The target is an SgcJ/EcaC family oxidoreductase from Bacteroidota.

Target sequence: MIWKIFLFRKQEAMTDEQIIRDKITTLGDIFKNPNDELFNTLFTADCDYITFMGEHLKGIKENLRVHTALANNWLFKGAELFTDIKQIKFPAENVAIVIATGAIKFRWQKKVNKKRLSINTNVFVKQNADWKIASFQNNRIKAPNFIQRLMMGK

Starting binder: MKKTAKQVARDILEEMRPDMPESAFQQLISILDGTEDGPYSEEGVDDILLEVFDKFGKQNGNEIFLFFF

Modelled complex:
């Protein structure tokens, strides 16, 4: 009896974790071809997105608009977002918190520059057997002084 | 003869030139001319280009400061 309950919870967690990992992998596409269908797959309609600059983008439409502007910028042409999941926690049955690092590989680079990493919190909510990001916040990982000054051009 | 890091960075900007406004290209070249050179390395080219783009962003407003992932 108890082992069936334990086994059921283990199977559900693995399925949920697989969906979440796939969503994080799919985030890489938001810089290549941002569009309504992609963003509706990844984010809730009322998602909160907090940028590296501390700007609060309210809702999926504003989130899509900003990422579309980035994708159309000549600097970001051919750029790819790479993520590395550091931690996944399930504080509730329908809530997951993902800590991940991110890096952008620009088109002149053969590999990601590890001195320009970010770290982010992704709050996922489960709705109708699917997981979507309800809140995202990004921060810059501190780099060497010279590189840090280049990145801190604010 | 091997190119320096700055010479390779210049070649990369030339390859990108068709994708940007000509005024942006001229500003990037002016900024590049003022950077320190060094022997070729992939990291050295990256460091130079990222410095050039960061300075360009500061001169032209905040577009560059939105790339944070």
């Amino acid at each position: 009896m108890i082992w069936k309950i334990f086994l059921f919870r283990k199977q559900e967690a693995m399925t949920d974790e697989q969906i979440i990992r796939d969503k994080i992998t799919t985030l890489g596409d938001i810089f290549k071809n941002p569009n309504d269908e992609l963003f509706n797959t990844l984010f809730t309609a009322d998602c909160d997105y907090i940028t590296f600059m501390g700007e609060h983008l309210k809702g999926i439409k504003e989130n899509l608009r900003v990422h579309t502007a980035l994708a159309n910028n000549w600097l970001f042409k051919g750029a790819e977002l790479f993520t590395d999941i550091k931690q996944i926690k399930f504080p509730a049955e329908n809530v997951a918190i993902v800590i991940a690092t991110g890096a952008i590989k620009f088109r002149w680079q053969k590999k990601v520059n590890k001195k320009r990493l970010s770290i982010n919190t992704n709050v996922f909510v489960k709705q109708n057997a699917d997981w979507k990001i309800a809140s995202f916040q990004n921060n810059r990982i501190k780099a060497p002084n010279f590189i840090q000054r280049l990145m801190m051009g604010k | 003869m091997k190119k320096t890091a700055k010479q390779v960075a210049r070649d990369i900007l030339e390859e990108m030139r068709p994708d940007m406004p000509e005024s942006a290209f001229q500003q990037l070249i002016s900024i590049l001319d003022g950077t320190e050179d060094g022997p070729y390395s992939e990291e050295g080219v990256d460091d130079i280009l990222l410095e050039v783009f960061d300075k360009f962003g500061k001169q032209n407003g905040n577009e560059i400061f939105l790339f944070f992932f």

All structures and binding outcomes here are computed by a model, not measured.

The binder's last residue, F69, rests against target I104. What does the substitution F69W do?

Prediction: Predicted affinity holds about level, and the starting design remains the incumbent, the best so far. The tryptophan keeps target I104 and also reaches F31, L81 and F136. Touching more hydrophobic residues does not by itself make a better design.

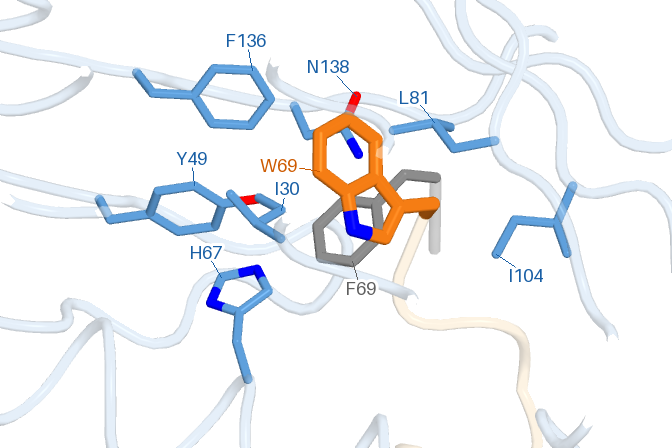
F69W near target L81, I104 and F136, with the old side chain gray, the new one orange and target residues blue. Here and below, any dashes link polar atoms that lie close in one sampled model; the discussion ignores those that don't recur across predictions.

In helix 4, binder F67 only grazes target L70 and R140. How does F67Y compare?

Prediction: The mutant roughly ties with the incumbent and is set aside. The tyrosine lies against target T51, and binder D46 picks up target N113, without evident benefit.

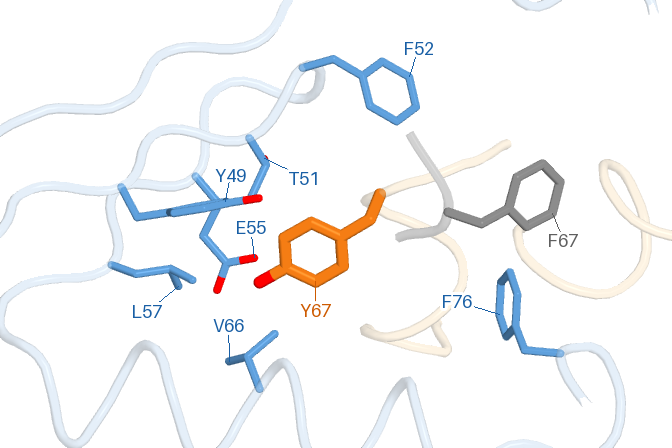
F67Y with target T51, F52 and E55.

Binder L49, in helix 3, sits against target W108. What follows from L49R?

Prediction: Predicted affinity falls steeply, and the incumbent stays. The model cannot place this mutant with confidence, so its contacts are unknown. Leucine probably gives the indole ring a snug nonpolar neighbor that a long, charged arginine cannot replace.

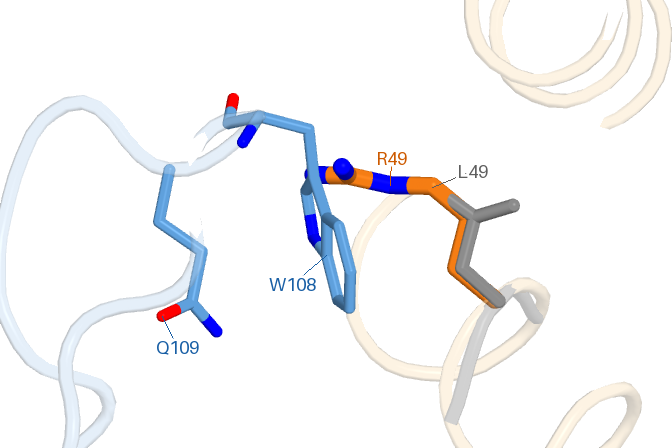
L49R, overlaid on the earlier design's pose, beside target W108 and Q109.

What if binder F67, with its faint contact to target L70 and R140, is shortened by F67S?

Prediction: This mutant is superior by the score and becomes the incumbent. Serine fits against target T51 and hydrogen bonds to target E55. A small polar group seems to suit this spot better than a bulky ring with little to hold on to.

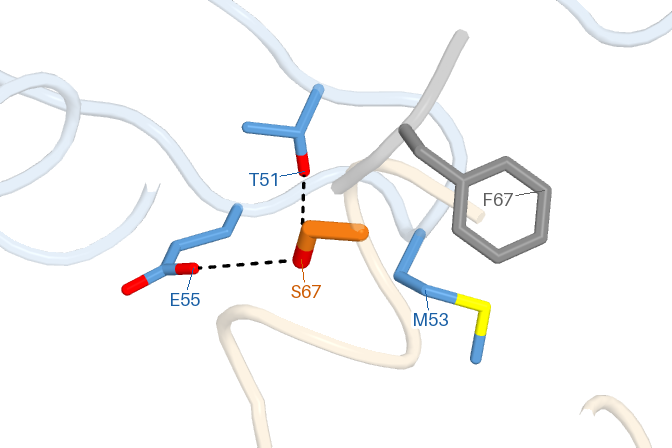
F67S near target T51, M53 and E55, with the old binder overlaid on the new pose.

In the incumbent's pose, binder F69 now touches target L75, F106 and R116, with backbone hydrogen bonds to R116 and R140. How does F69L fare?

Prediction: Predicted affinity rises, and L69 is carried forward alongside S67. Leucine stops packing against target R116 but retains L75, F106 and the backbone bonds, while binder M16 gains target L75. The smaller side chain may fit this hydrophobic patch more easily.

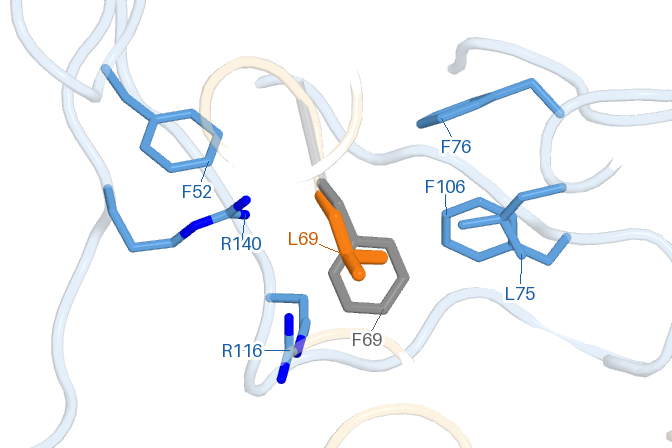
F69L among target L75, F106, R116 and R140.

From helix 3, binder F53 contacts target W74, L75 and W108. What is the effect of F53K?

Prediction: The mutant is far inferior by the score and is dropped. No reliable pose emerges. The likely cause is that lysine puts a charge among hydrophobic groups while removing the ring that spanned both target tryptophans.

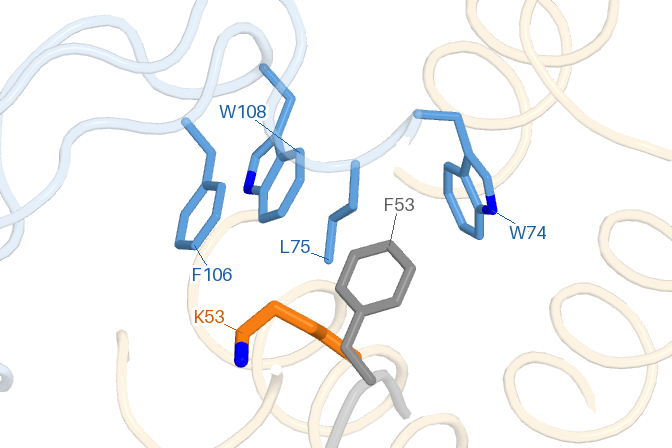
F53K with target W74, L75, F106 and W108.

Binder S67 touches target T51 and hydrogen bonds to target E55. Where does S67Y rank?

Prediction: Predicted affinity falls, so serine stays. Tyrosine still meets T51 but lacks the bond to E55. Binder M16 and L69 also lose target L75, and binder F68 loses target V66, suggesting that the ring shifts its neighbors. This agrees with tyrosine's earlier tie with phenylalanine, which serine outranked.

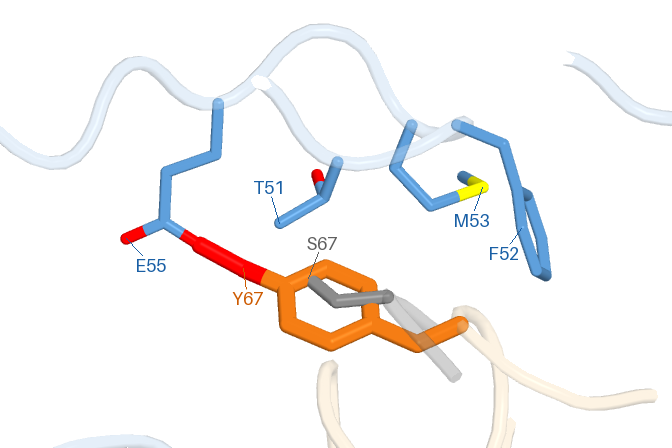
S67Y beside target T51, M53 and E55.

Binder D54, in helix 3, forms a salt bridge with target R116. In helix 4, binder E63 lies near the like-charged target E55, and binder I64 contacts target L70, N73 and F76. What do D54E, E63Y and I64E do together?

Prediction: The score hardly distinguishes mutant from incumbent, and none of the three is kept. Binder E54 has no stable partner, and Y63 merely brushes target E55. Binder E64 pairs with target R65 and touches V66, but brings its own negative charge near E55. Binder L69 loses target L75. Gains and losses may cancel, though the separate effects are unknown.

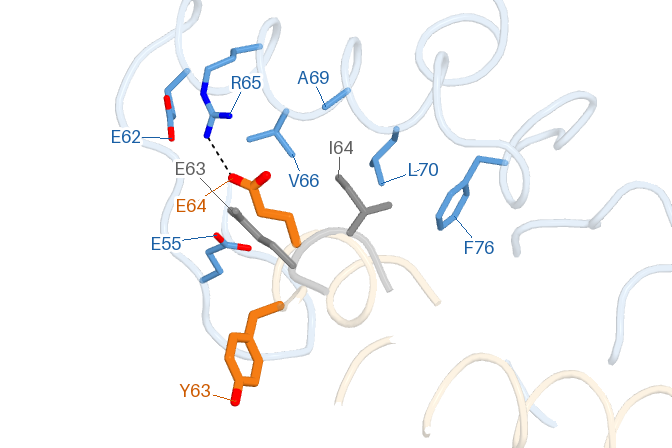
I64E and E63Y with target E55, R65 and V66.

Binder L50, in helix 3, contacts target F106, W108, N113 and R116. Binder S67 engages target T51 and E55, while binder L69 meets target L75 and F106 and bonds through its backbone to R116 and R140. What comes of combining L50V, S67A and L69P?

Prediction: There is a large fall in predicted affinity, and the incumbent stands. Valine retains only target N113 and R116, alanine just skims F52 and N138, and proline moves to F76 and I104 without the backbone bonds. Binder M16 and F65 also lose target L75 and W74, respectively. Shorter reach, a missing hydroxyl and a constrained backbone could each contribute.

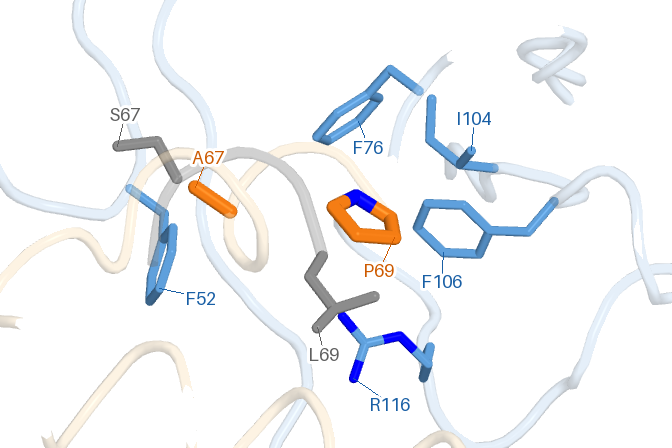
L69P and S67A near target F52, F76 and I104, with the old binder overlaid on the new pose.

Binder L28, in helix 2, leans on target W74. How does the design respond to L28F?

Prediction: The mutant is inferior by the score, so leucine remains. Phenylalanine still touches W74, and binder P21 joins it, but binder M16 and F53 lose their contact with that tryptophan. The larger ring plausibly crowds out its other partners.

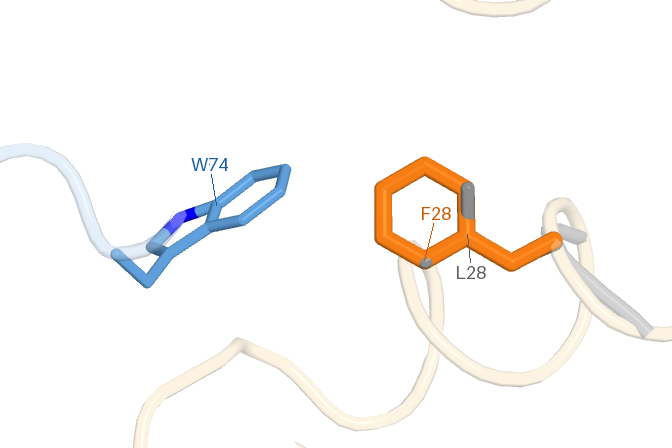
L28F next to target W74.

Binder L50 lies among target F106, W108, N113 and R116. What happens with L50Y?

Prediction: Predicted affinity rises, making this mutant the incumbent. Tyrosine gives up target W108, keeps the others and adds a hydrogen bond to target Q109. A ring with a polar tip may suit this mixed aromatic and polar surface. Elsewhere, binder I64 gains target V66, binder M16 and L69 lose target L75, and L69 loses its backbone bond to target R116, so the new bond may not be the whole explanation.

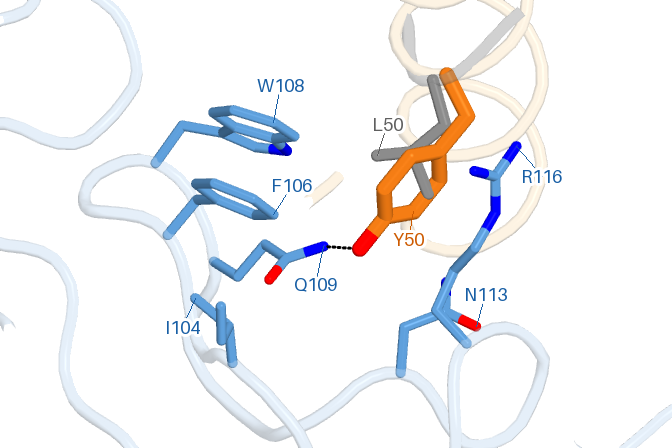
L50Y among target F106, Q109, N113 and R116.

Binder S67 now touches target T51 and M53 and still hydrogen bonds to E55. What does S67R change?

Prediction: Predicted affinity is essentially unchanged, and serine is retained. Arginine keeps target T51 and forms a salt bridge with E55, while binder M16 and I64 exchange some partners. One polar link to E55 seems able to stand in for another, so small size alone is unlikely to explain serine's advantage over the aromatics.

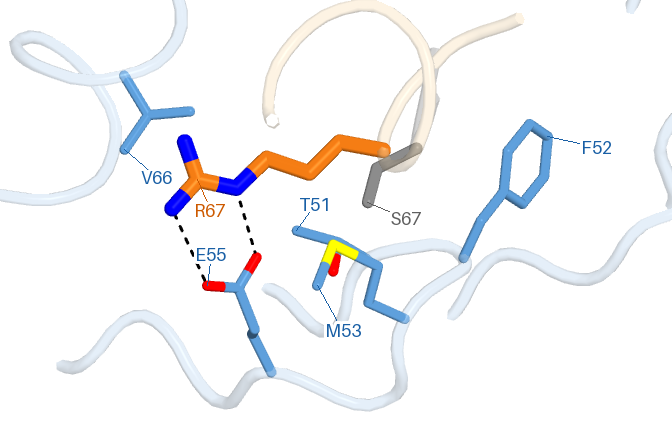
S67R with target T51, M53 and E55.

Along helix 3, binder Y50 contacts target F106, N113 and R116 and hydrogen bonds to Q109. Binder D54 pairs with target R116, and binder G57 has no lasting contact. How do Y50F, D54R and G57F perform as a set?

Prediction: By the score the mutant is superior, and all three substitutions are carried forward. Binder F50 lies against target F106, W108 and R116, binder R54 has no stable partner, and binder F57 covers target N73, W74 and L75. Among other shifts, binder M16 regains target L75 and binder E42 loses its salt bridge to target K110. Added hydrophobic burial may outweigh the lost polar bonds, and replacing glycine may steady the helix, but no single substitution can be credited.

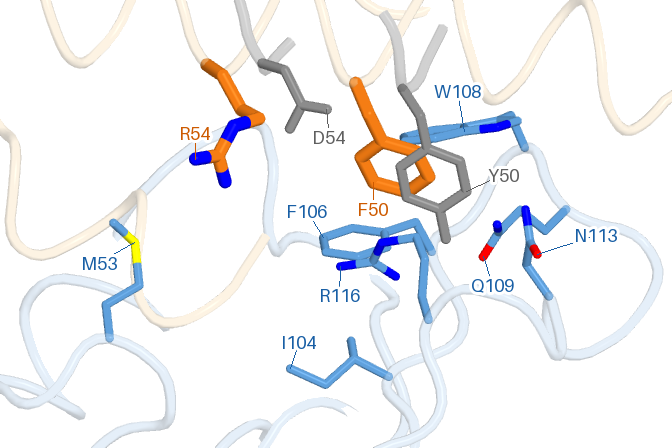
Y50F and D54R with target F106, W108, Q109 and R116.

Binder F68, in helix 4, nestles among target F31, Y49, T51, V66, H67, L70 and F76. What is the result of F68V?

Prediction: The two designs score about alike, and F68 stays. Valine touches only target L70, F76 and I104. Binder D47 also loses its salt bridge to target K115, and binder S67 its hydrogen bond to target T51. The contacts do not explain why these losses are tolerated.

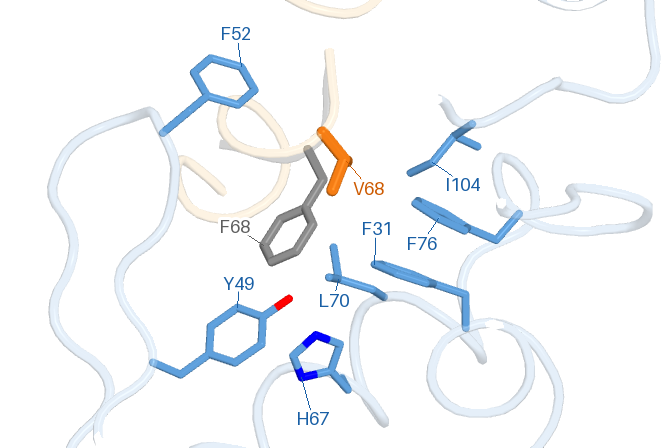
F68V among target F31, L70, F76 and I104.

Binder D46 hydrogen bonds to target W108, Q109 and N113, and binder F56, also in helix 3, touches target W74. Binder L69 meets target L75 and F106, with a backbone bond to R116. How does a mutant with D46R, F56M and L69Q compare?

Prediction: Predicted affinity falls sharply, and the set is discarded. The modelled pose is too uncertain to give new contacts. Arginine cannot accept hydrogen bonds as aspartate does, methionine lacks the ring, and glutamine is polar where leucine was not. Any of these could be responsible.

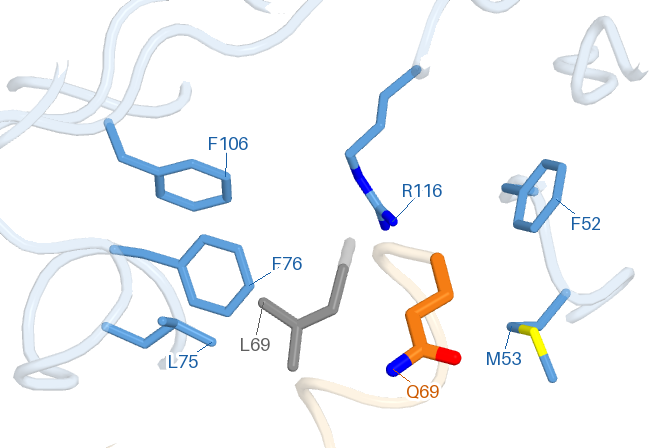
L69Q near target L75, F106 and R116.

Binder M16, in helix 1, contacts target W74, L75 and R107. Binder R54 has no regular partner, and binder F68 occupies the site lined by target F31, Y49, L70 and F76. What do M16V, R54G and F68I yield?

Prediction: This mutant is much inferior by the score, leaving the incumbent in place. Valine keeps only target R107, isoleucine keeps only L70 and F76, and glycine finds no partner. Since valine was tolerated at binder position 68, suspicion leans toward the lost reach of M16 or a glycine loosening helix 3, though neither is tested alone.

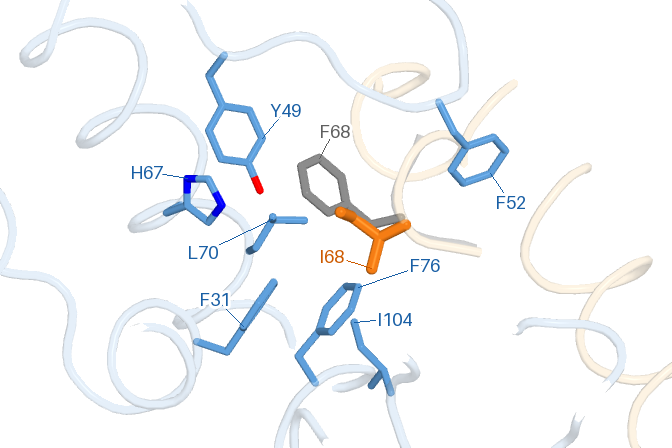
F68I with target F31, Y49, L70 and F76.

Binder D19, in helix 1, lies against target K77 and forms salt bridges with K77 and R107. What does D19W do?

Prediction: Predicted affinity falls, and aspartate is kept. Tryptophan rests on target R107 but cannot form the salt bridges, and binder M16 loses target L75 and R107. This basic patch appears to favor a complementary charge over bulk.

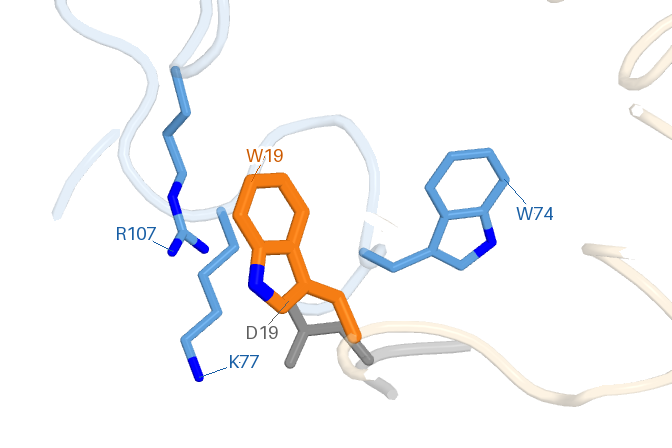
D19W beside target W74, K77 and R107.

The best design of the series is the mutant that introduced Y50F, D54R and G57F. It differs from the start by L50F, D54R, G57F, F67S and F69L, and has a confidently modelled interface and far higher predicted affinity.

Its sequence: MKKTAKQVARDILEEMRPDMPESAFQQLISILDGTEDGPYSEEGVDDILFEVFRKFFKQNGNEIFLSFL

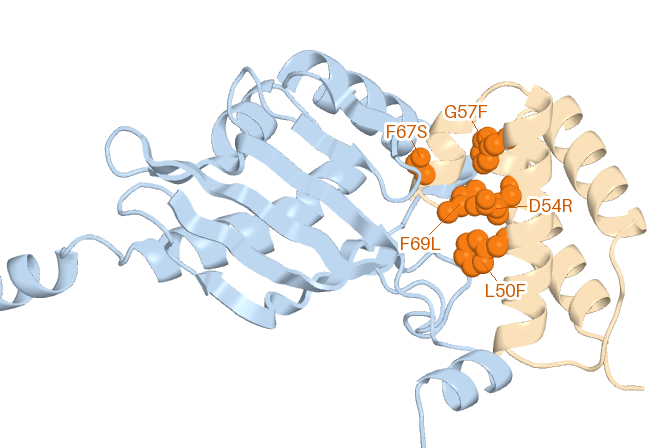
The whole final complex, with the target pale blue, the binder pale orange and side chains that differ from the start as orange spheres.

The predictions favor a binder that surrounds target W74, L75, F106 and W108 with hydrophobic side chains. Binder L49 and F53 have the clearest support, and I12, M16, M20, L28 and F56 add to that surface. An aromatic suits binder position 50, and leucine outranks phenylalanine at 28 and 69. F57 extends the packing, though its evidence comes only from a combined mutant.

Around this core, the predictions favor matched polar groups: an acid at binder position 19 for target K77 and R107, and serine or arginine at 67 near target T51 and E55. Binder D46 is probably worth keeping for its hydrogen bonds, while position 68 accepts either phenylalanine or valine. The changes to avoid are, above all, a positive charge at binder position 49 or 53, followed by an aromatic ring at 19, 28 or 67.